Interviewer: A phenylalanine on a helix, beside a strand near the start of the chain, marks this site on a YkgJ family cysteine cluster protein from a Candidatus Bathyarchaeota archaeon. The binder is a nanobody, numbered sequentially rather than by an antibody scheme.

Target: MRHQIVLGFDPNIRFECVKCGSCCRTVFEDVIPLQLYPQEVSRIRRMGYRDSVAYIGQVHYLKAVDSHCIFLTDDGLCMLRLKYGWSPVNCRLFPITVKLINDTFILDMNWNYSSKVGCRGFGSGPTIAERFKDIERLLSEIDEYIHGNIY

Starting nanobody: EVQLVESGGGLVQAGDSLRLSCTASGRTFGIYSMAWFRQAPGKEREFVSVINLYLGDTDYADSVRGRFSISADSAKNTVYLQMNSLKPEDTAVYYCAVSRTFNLSGLRRPSNYDHWGQGTQVTVSS

A model of the two together, with the target as the first chain:
Amino acid sequence: MRHQIVLGFDPNIRFECVKCGSCCRTVFEDVIPLQLYPQEVSRIRRMGYRDSVAYIGQVHYLKAVDSHCIFLTDDGLCMLRLKYGWSPVNCRLFPITVKLINDTFILDMNWNYSSKVGCRGFGSGPTIAERFKDIERLLSEIDEYIHGNIY
Amino acid sequence: EVQLVESGGGLVQAGDSLRLSCTASGRTFGIYSMAWFRQAPGKEREFVSVINLYLGDTDYADSVRGRFSISADSAKNTVYLQMNSLKPEDTAVYYCAVSRTFNLSGLRRPSNYDHWGQGTQVTVSS
Repeated sequence: MRHQIVLGFDPNIRFECVKCGSCCRTVFEDVIPLQLYPQEVSRIRRMGYRDSVAYIGQVHYLKAVDSHCIFLTDDGLCMLRLKYGWSPVNCRLFPITVKLINDTFILDMNWNYSSKVGCRGFGSGPTIAERFKDIERLLSEIDEYIHGNIY
Repeated sequence: EVQLVESGGGLVQAGDSLRLSCTASGRTFGIYSMAWFRQAPGKEREFVSVINLYLGDTDYADSVRGRFSISADSAKNTVYLQMNSLKPEDTAVYYCAVSRTFNLSGLRRPSNYDHWGQGTQVTVSS
């Protein structure tokens, strides 16, 4: 990858999604607070889900109904992933957040939101360092979204 | 507030080996990569090798690939450079450097390193 990557957290932190569905739930909000890129919005709409995305403050988000992501199943799984083998990149990166500043990716851990939703993935599984090749692949996807135009 | 101490330099004959070490101490938070550079008299500082302390990924300048080997003890913030089959062209002051960059992108460039040691002289006679 061409960008430098800086971590704001200990790379020895262990995390593995246990598919509890917690990050797909929100407390009394209309959206899941994870940014969608325009290319992802277009993809979701082409899949036939045109009413699943909200636009708030110049940012696109997945809608929530009764404090649950519109794509959350009763079993705590993501319907986009089950049916299409795909989900938005920031959902796949969770609990990691990403900024691109001066051609450098800055990665942080979303401790506040993870705690609020009760994410159960911390403390077991691979370290962030052990997962880093997968994380780099997701950052490359984000780089393509940021530098690709949708006109 | 970061101190880098190099050791292991010296005078050797062509074909000999040397092992350099460098330990980072002080405020080492966020140090993810450690590298060796070298500077011969009248020349610019040149990249030799780098290692990521967590991933174990390495990179080498073409001039040393196959002869030099970088390794690390991340628990001690220490990097080593094993230099085999030394040549007179390897004569230089060798510098240790550290970076907050977690991947190896751009780490051949000296400007991407935050702290530098004072250097250790390596002299290879023919």

What kind of evidence do we have?

Designer: Every structure and outcome is computed, with binding predicted from a model's score for the interface. Initially, the binder's CDR3 runs along target residues M1 to I5, CDR1 meets L7 and P11, and CDR2 reaches P11, N12, A129 and that phenylalanine, F132.

Interviewer: How does N103D in CDR3 fare?

Designer: It is predicted to destabilize the complex greatly. N103 hydrogen-bonds to the backbone of target H3 and I5 and rests against Q4, I5 and F132. With aspartate, the model finds no reliable pose. Replacing an amide donor with a partly buried charge is the likely problem.

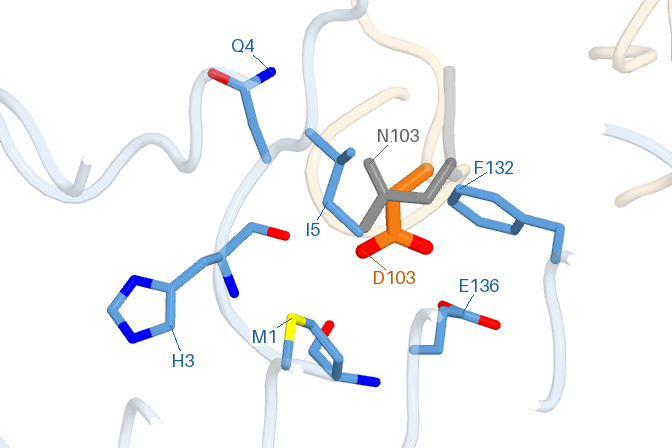
N103D overlaid on the earlier pose near target H3, Q4, I5 and F132, with the old side chain gray, the new orange and the target blue. In every panel, a dashed line is a polar contact in that particular model; the text counts only contacts that most of the models share.

Interviewer: What about Y32K+L107R, in CDR1 and CDR3?

Designer: That design ranks far lower. Y32 bonds to the backbone of target L7 and lies against L7 and P11, while L107 only grazes Q4. With two added positive charges, no dependable binding mode emerges, and neither mutation can be blamed alone.

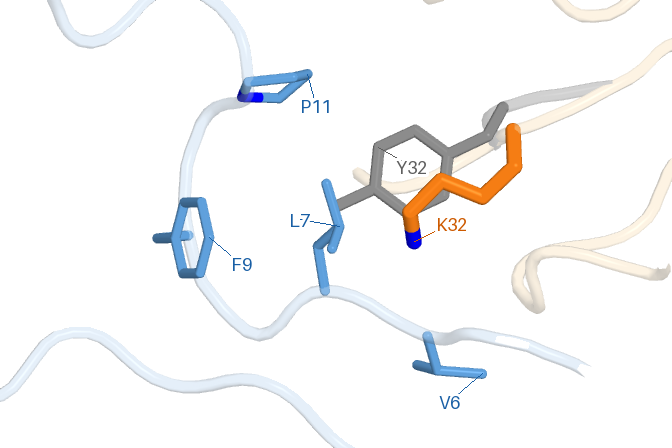
Y32K overlaid on the earlier pose near target L7, F9 and P11.

Interviewer: And Y54T in CDR2?

Designer: It ranks about level. The tyrosine covers target P11 and N12, whereas the smaller threonine just brushes A129. Binder Y32 loses its packing against L7, and S105 gains a bond to the target's H3 backbone. The ring seems dispensable, but the starting design remains the current lead.

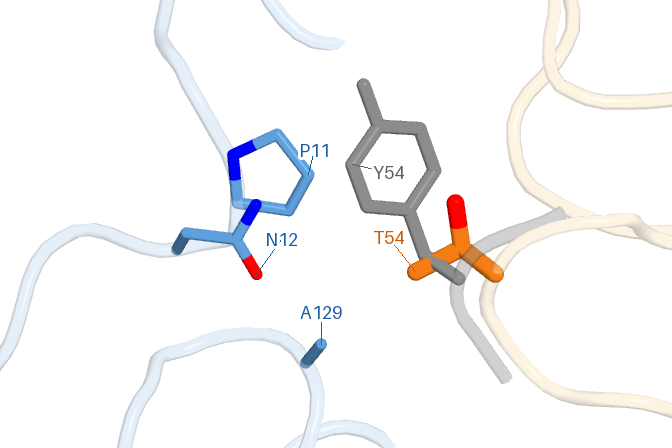
Y54T with target P11, N12 and A129.

Interviewer: What does R100N+S105H do in CDR3?

Designer: It is predicted to stabilize the complex and becomes the current lead. R100 only skims target I5 and V6, while the shorter asparagine settles against V6. H105 keeps the serine's bonds to M1 and Q4, adds one to the R2 backbone, and lays its ring against R2 and H3. Binder F29 also meets target F9. Either mutation, or both, could explain the gain.

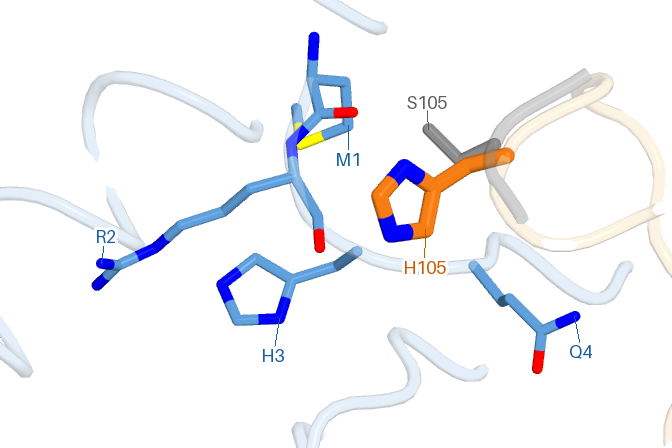
S105H with target M1, R2, H3 and Q4.

Interviewer: How does N100M compare?

Designer: It is inferior by the score. Methionine makes only glancing contact with target I5 and V6, as arginine does, and binder F29 loses F9. A compact side chain may fit better beside V6.

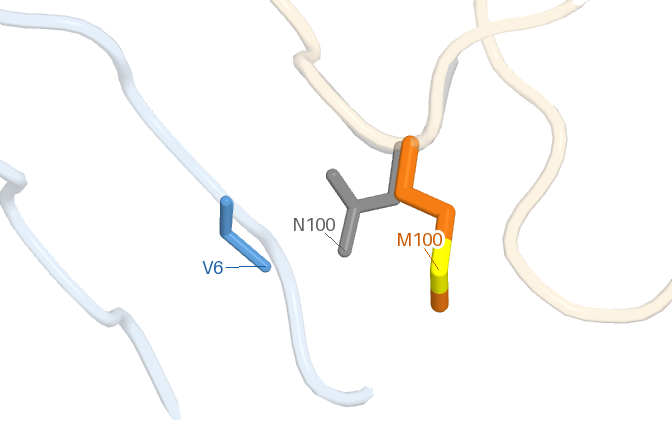
N100M with target V6.

Interviewer: What happens with F102I in CDR3?

Designer: The design ranks much lower. F102 pairs its backbone with target I5 and nestles among L7, P11, A129 and F132. Isoleucine yields no trustworthy pose, perhaps because a shorter, branched side chain fills that hydrophobic space less well.

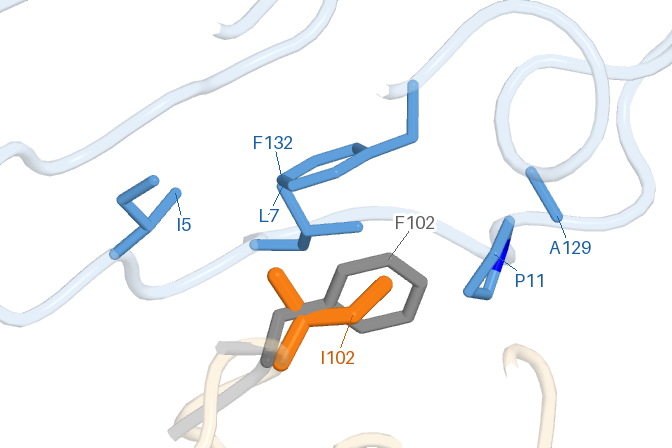
F102I with target I5, L7, P11, A129 and F132.

Interviewer: And F29I+F102I, which also changes CDR1?

Designer: This ranks lower than the current lead. I29 has no lasting contact in place of the ring against target F9. I102 keeps the backbone pairing and touches I5, L7, P11 and F132, but loses A129. The contacts don't explain why the pair suffers less than F102I alone.

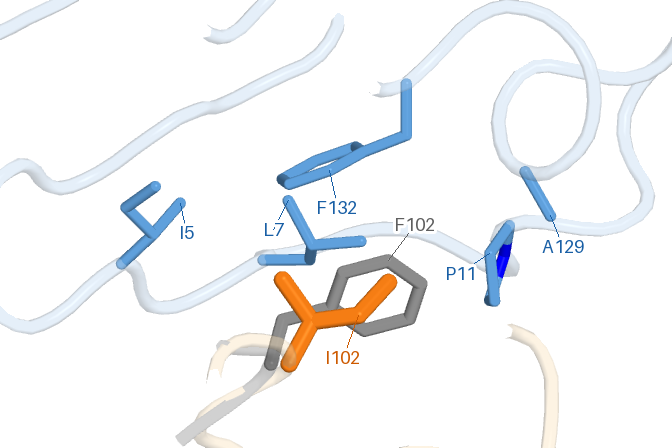
F102I in the F29I+F102I design, with target I5, L7, P11, A129 and F132.

Interviewer: What about Y32K by itself?

Designer: It is predicted to destabilize the complex sharply. In the current lead, Y32 bonds to the backbone of target L7 and F9 and contacts L7 and P11. Lysine keeps only P11, and binder H105 loses its bond to M1. A charge may be poorly tolerated on this nonpolar patch.

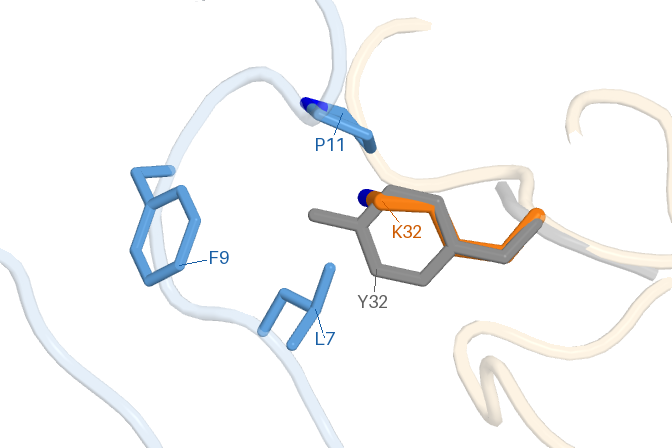
Y32K with target L7, F9 and P11.

Interviewer: How does T101I in CDR3 turn out?

Designer: It is superior by the score and joins the current lead. Isoleucine gives up the threonine's hydrogen bond to target Q4 but still leans on that residue. Binder H105 gains contact with Q4 and loses its bond to M1. Nonpolar packing around the glutamine may be worth more than those bonds.

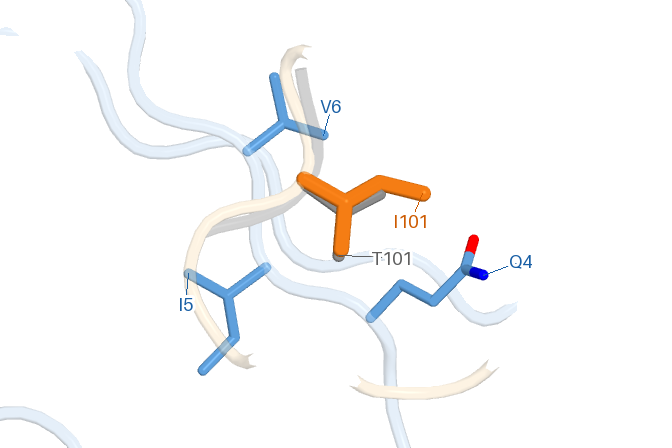
T101I with target Q4, I5 and V6.

Interviewer: What is the result for Y32I+H105N?

Designer: It ranks lower. I32 loses the tyrosine's backbone bonds and scarcely reaches target P11. N105 bonds to the M1 and R2 backbone and retains Q4, but lacks the histidine's packing against R2 and H3. Binder F102 gains I5 and A129, evidently not enough to compensate. The two mutations' effects can't be separated.

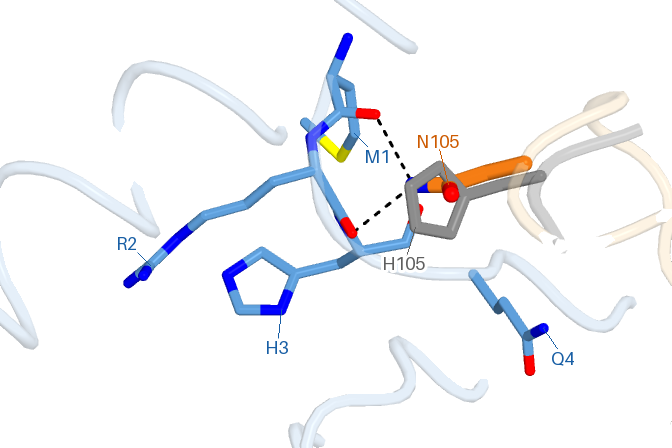
H105N with target M1, R2, H3 and Q4.

Interviewer: And Y32S+F102V?

Designer: That design is far inferior by the score. Serine makes no persistent target contact. Valine keeps the backbone pairing and touches I5, L7 and F132, but misses P11. Binder F29 and Y54 also lose their packing against F9 and N12, respectively. Shrinking both side chains probably leaves the area around P11 underfilled.

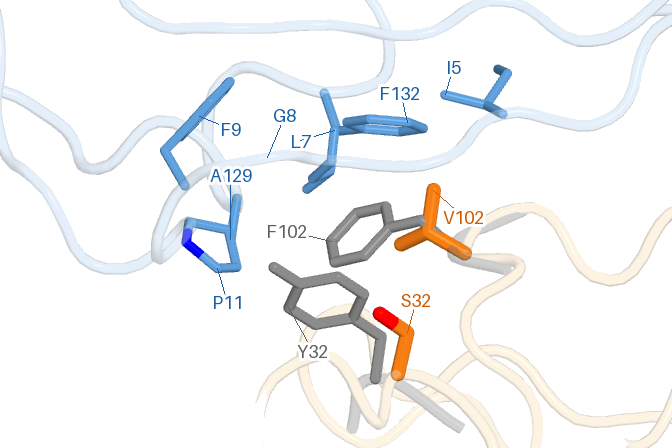
Y32S+F102V with target I5, L7, F9, P11 and F132.

Interviewer: What does F102I do now that I101 is present?

Designer: It ranks lower here too. The backbone pairing survives, as do contacts with target L7 and F132, but isoleucine trades P11 for I5. The phenyl ring appears better able to span this space.

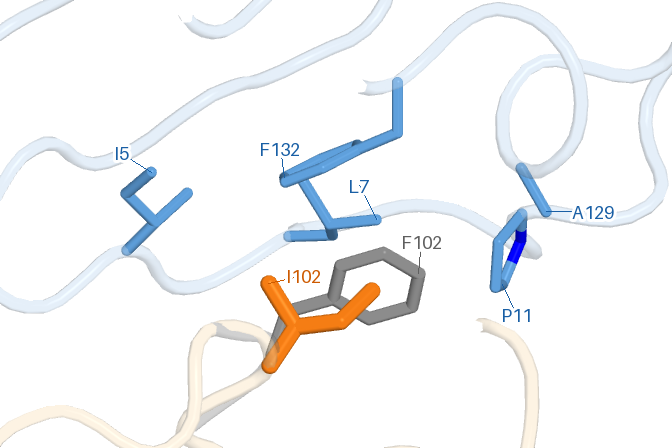
F102I with target I5, L7, P11 and F132.

Interviewer: How about L55W in CDR2?

Designer: It is predicted to destabilize the complex substantially. Leucine sits against A129 and F132 on the target helix. Tryptophan keeps F132 but exchanges A129 for K133, suggesting it is too bulky for the leucine's spot.

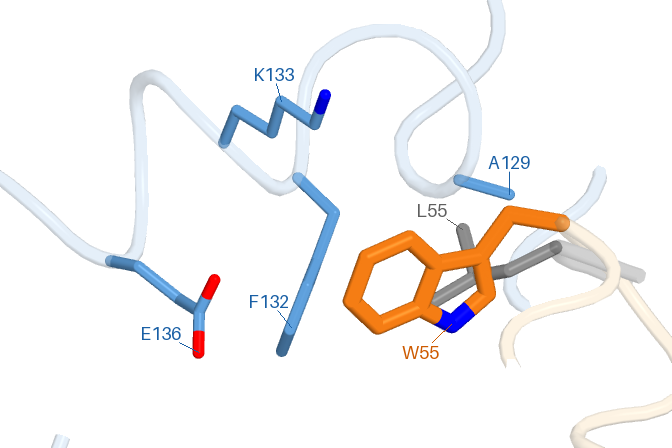
L55W with target A129, F132, K133 and E136.

Interviewer: What does Y32M do?

Designer: It ranks higher and becomes part of the current lead. Methionine keeps only target P11, giving up the L7 packing and both backbone bonds, and binder F29 loses F9. Those losses don't explain a gain. Since lysine also touches only P11, the advantage may lie in a side chain that is long, flexible and uncharged.

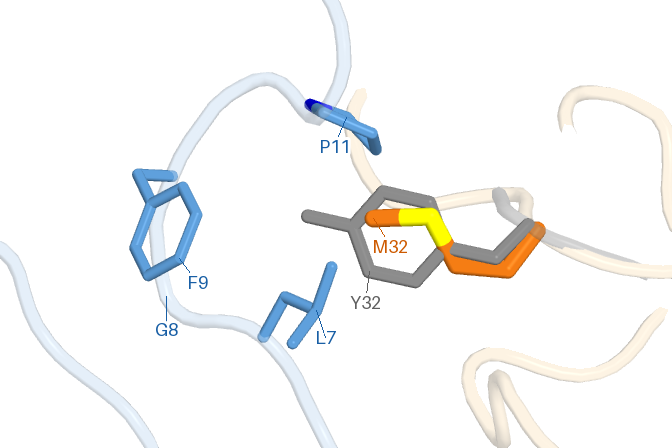
Y32M with target L7, F9 and P11.

Interviewer: And M32Y+H105D?

Designer: It ranks far lower. Tyrosine recovers its earlier contacts, and binder F29 regains target F9. D105 still touches R2 and Q4 and keeps its backbone bond to Q4, but loses the H3 contact and the bond to R2. Undoing Y32M presumably costs something, and the size of the drop suggests aspartate adds a penalty, despite the nearby arginine.

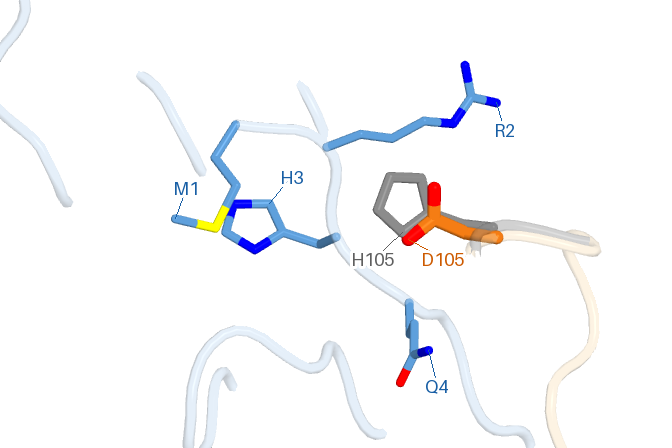
H105D with target M1, R2, H3 and Q4.

Interviewer: Which design is best overall?

Designer: The one carrying Y32M+R100N+T101I+S105H. It ranks far higher than the start, with a confidently predicted interface in which binder N112 also hydrogen-bonds to target Q4.

Its sequence is: EVQLVESGGGLVQAGDSLRLSCTASGRTFGIMSMAWFRQAPGKEREFVSVINLYLGDTDYADSVRGRFSISADSAKNTVYLQMNSLKPEDTAVYYCAVSNIFNLHGLRRPSNYDHWGQGTQVTVSS

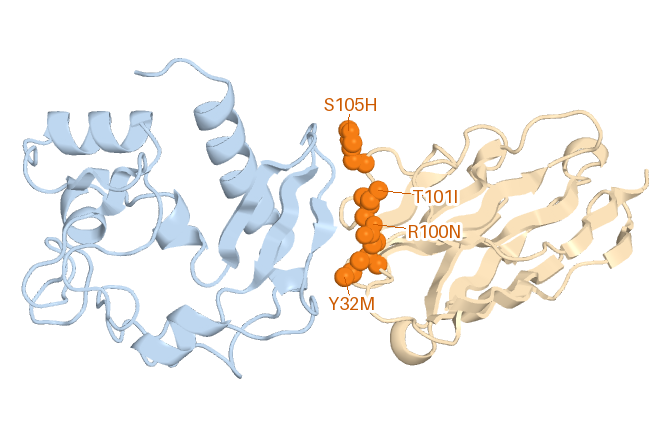
The final complex, with the target pale blue, the binder pale orange and side chains that differ from the start as orange spheres.

Interviewer: What does this target want from a binder?

Designer: The predictions favor a CDR3 that follows the target's first few residues. Binder F102 pairs its backbone with I5 and sets an aromatic ring among L7, P11 and F132, while N103 offers a neutral amide to the H3 and I5 backbone. They also favor nonpolar isoleucine at 101 against Q4 and, as a pair, compact asparagine at 100 with histidine at 105, the latter covering R2 to Q4.

Outside CDR3, they prefer methionine at 32 against P11 and moderately sized leucine at 55 against the helix, while 54 tolerates threonine. They disfavor lysine at 32, tryptophan at 55, methionine at 100, smaller branched side chains at 102, and aspartate at 103 and probably 105.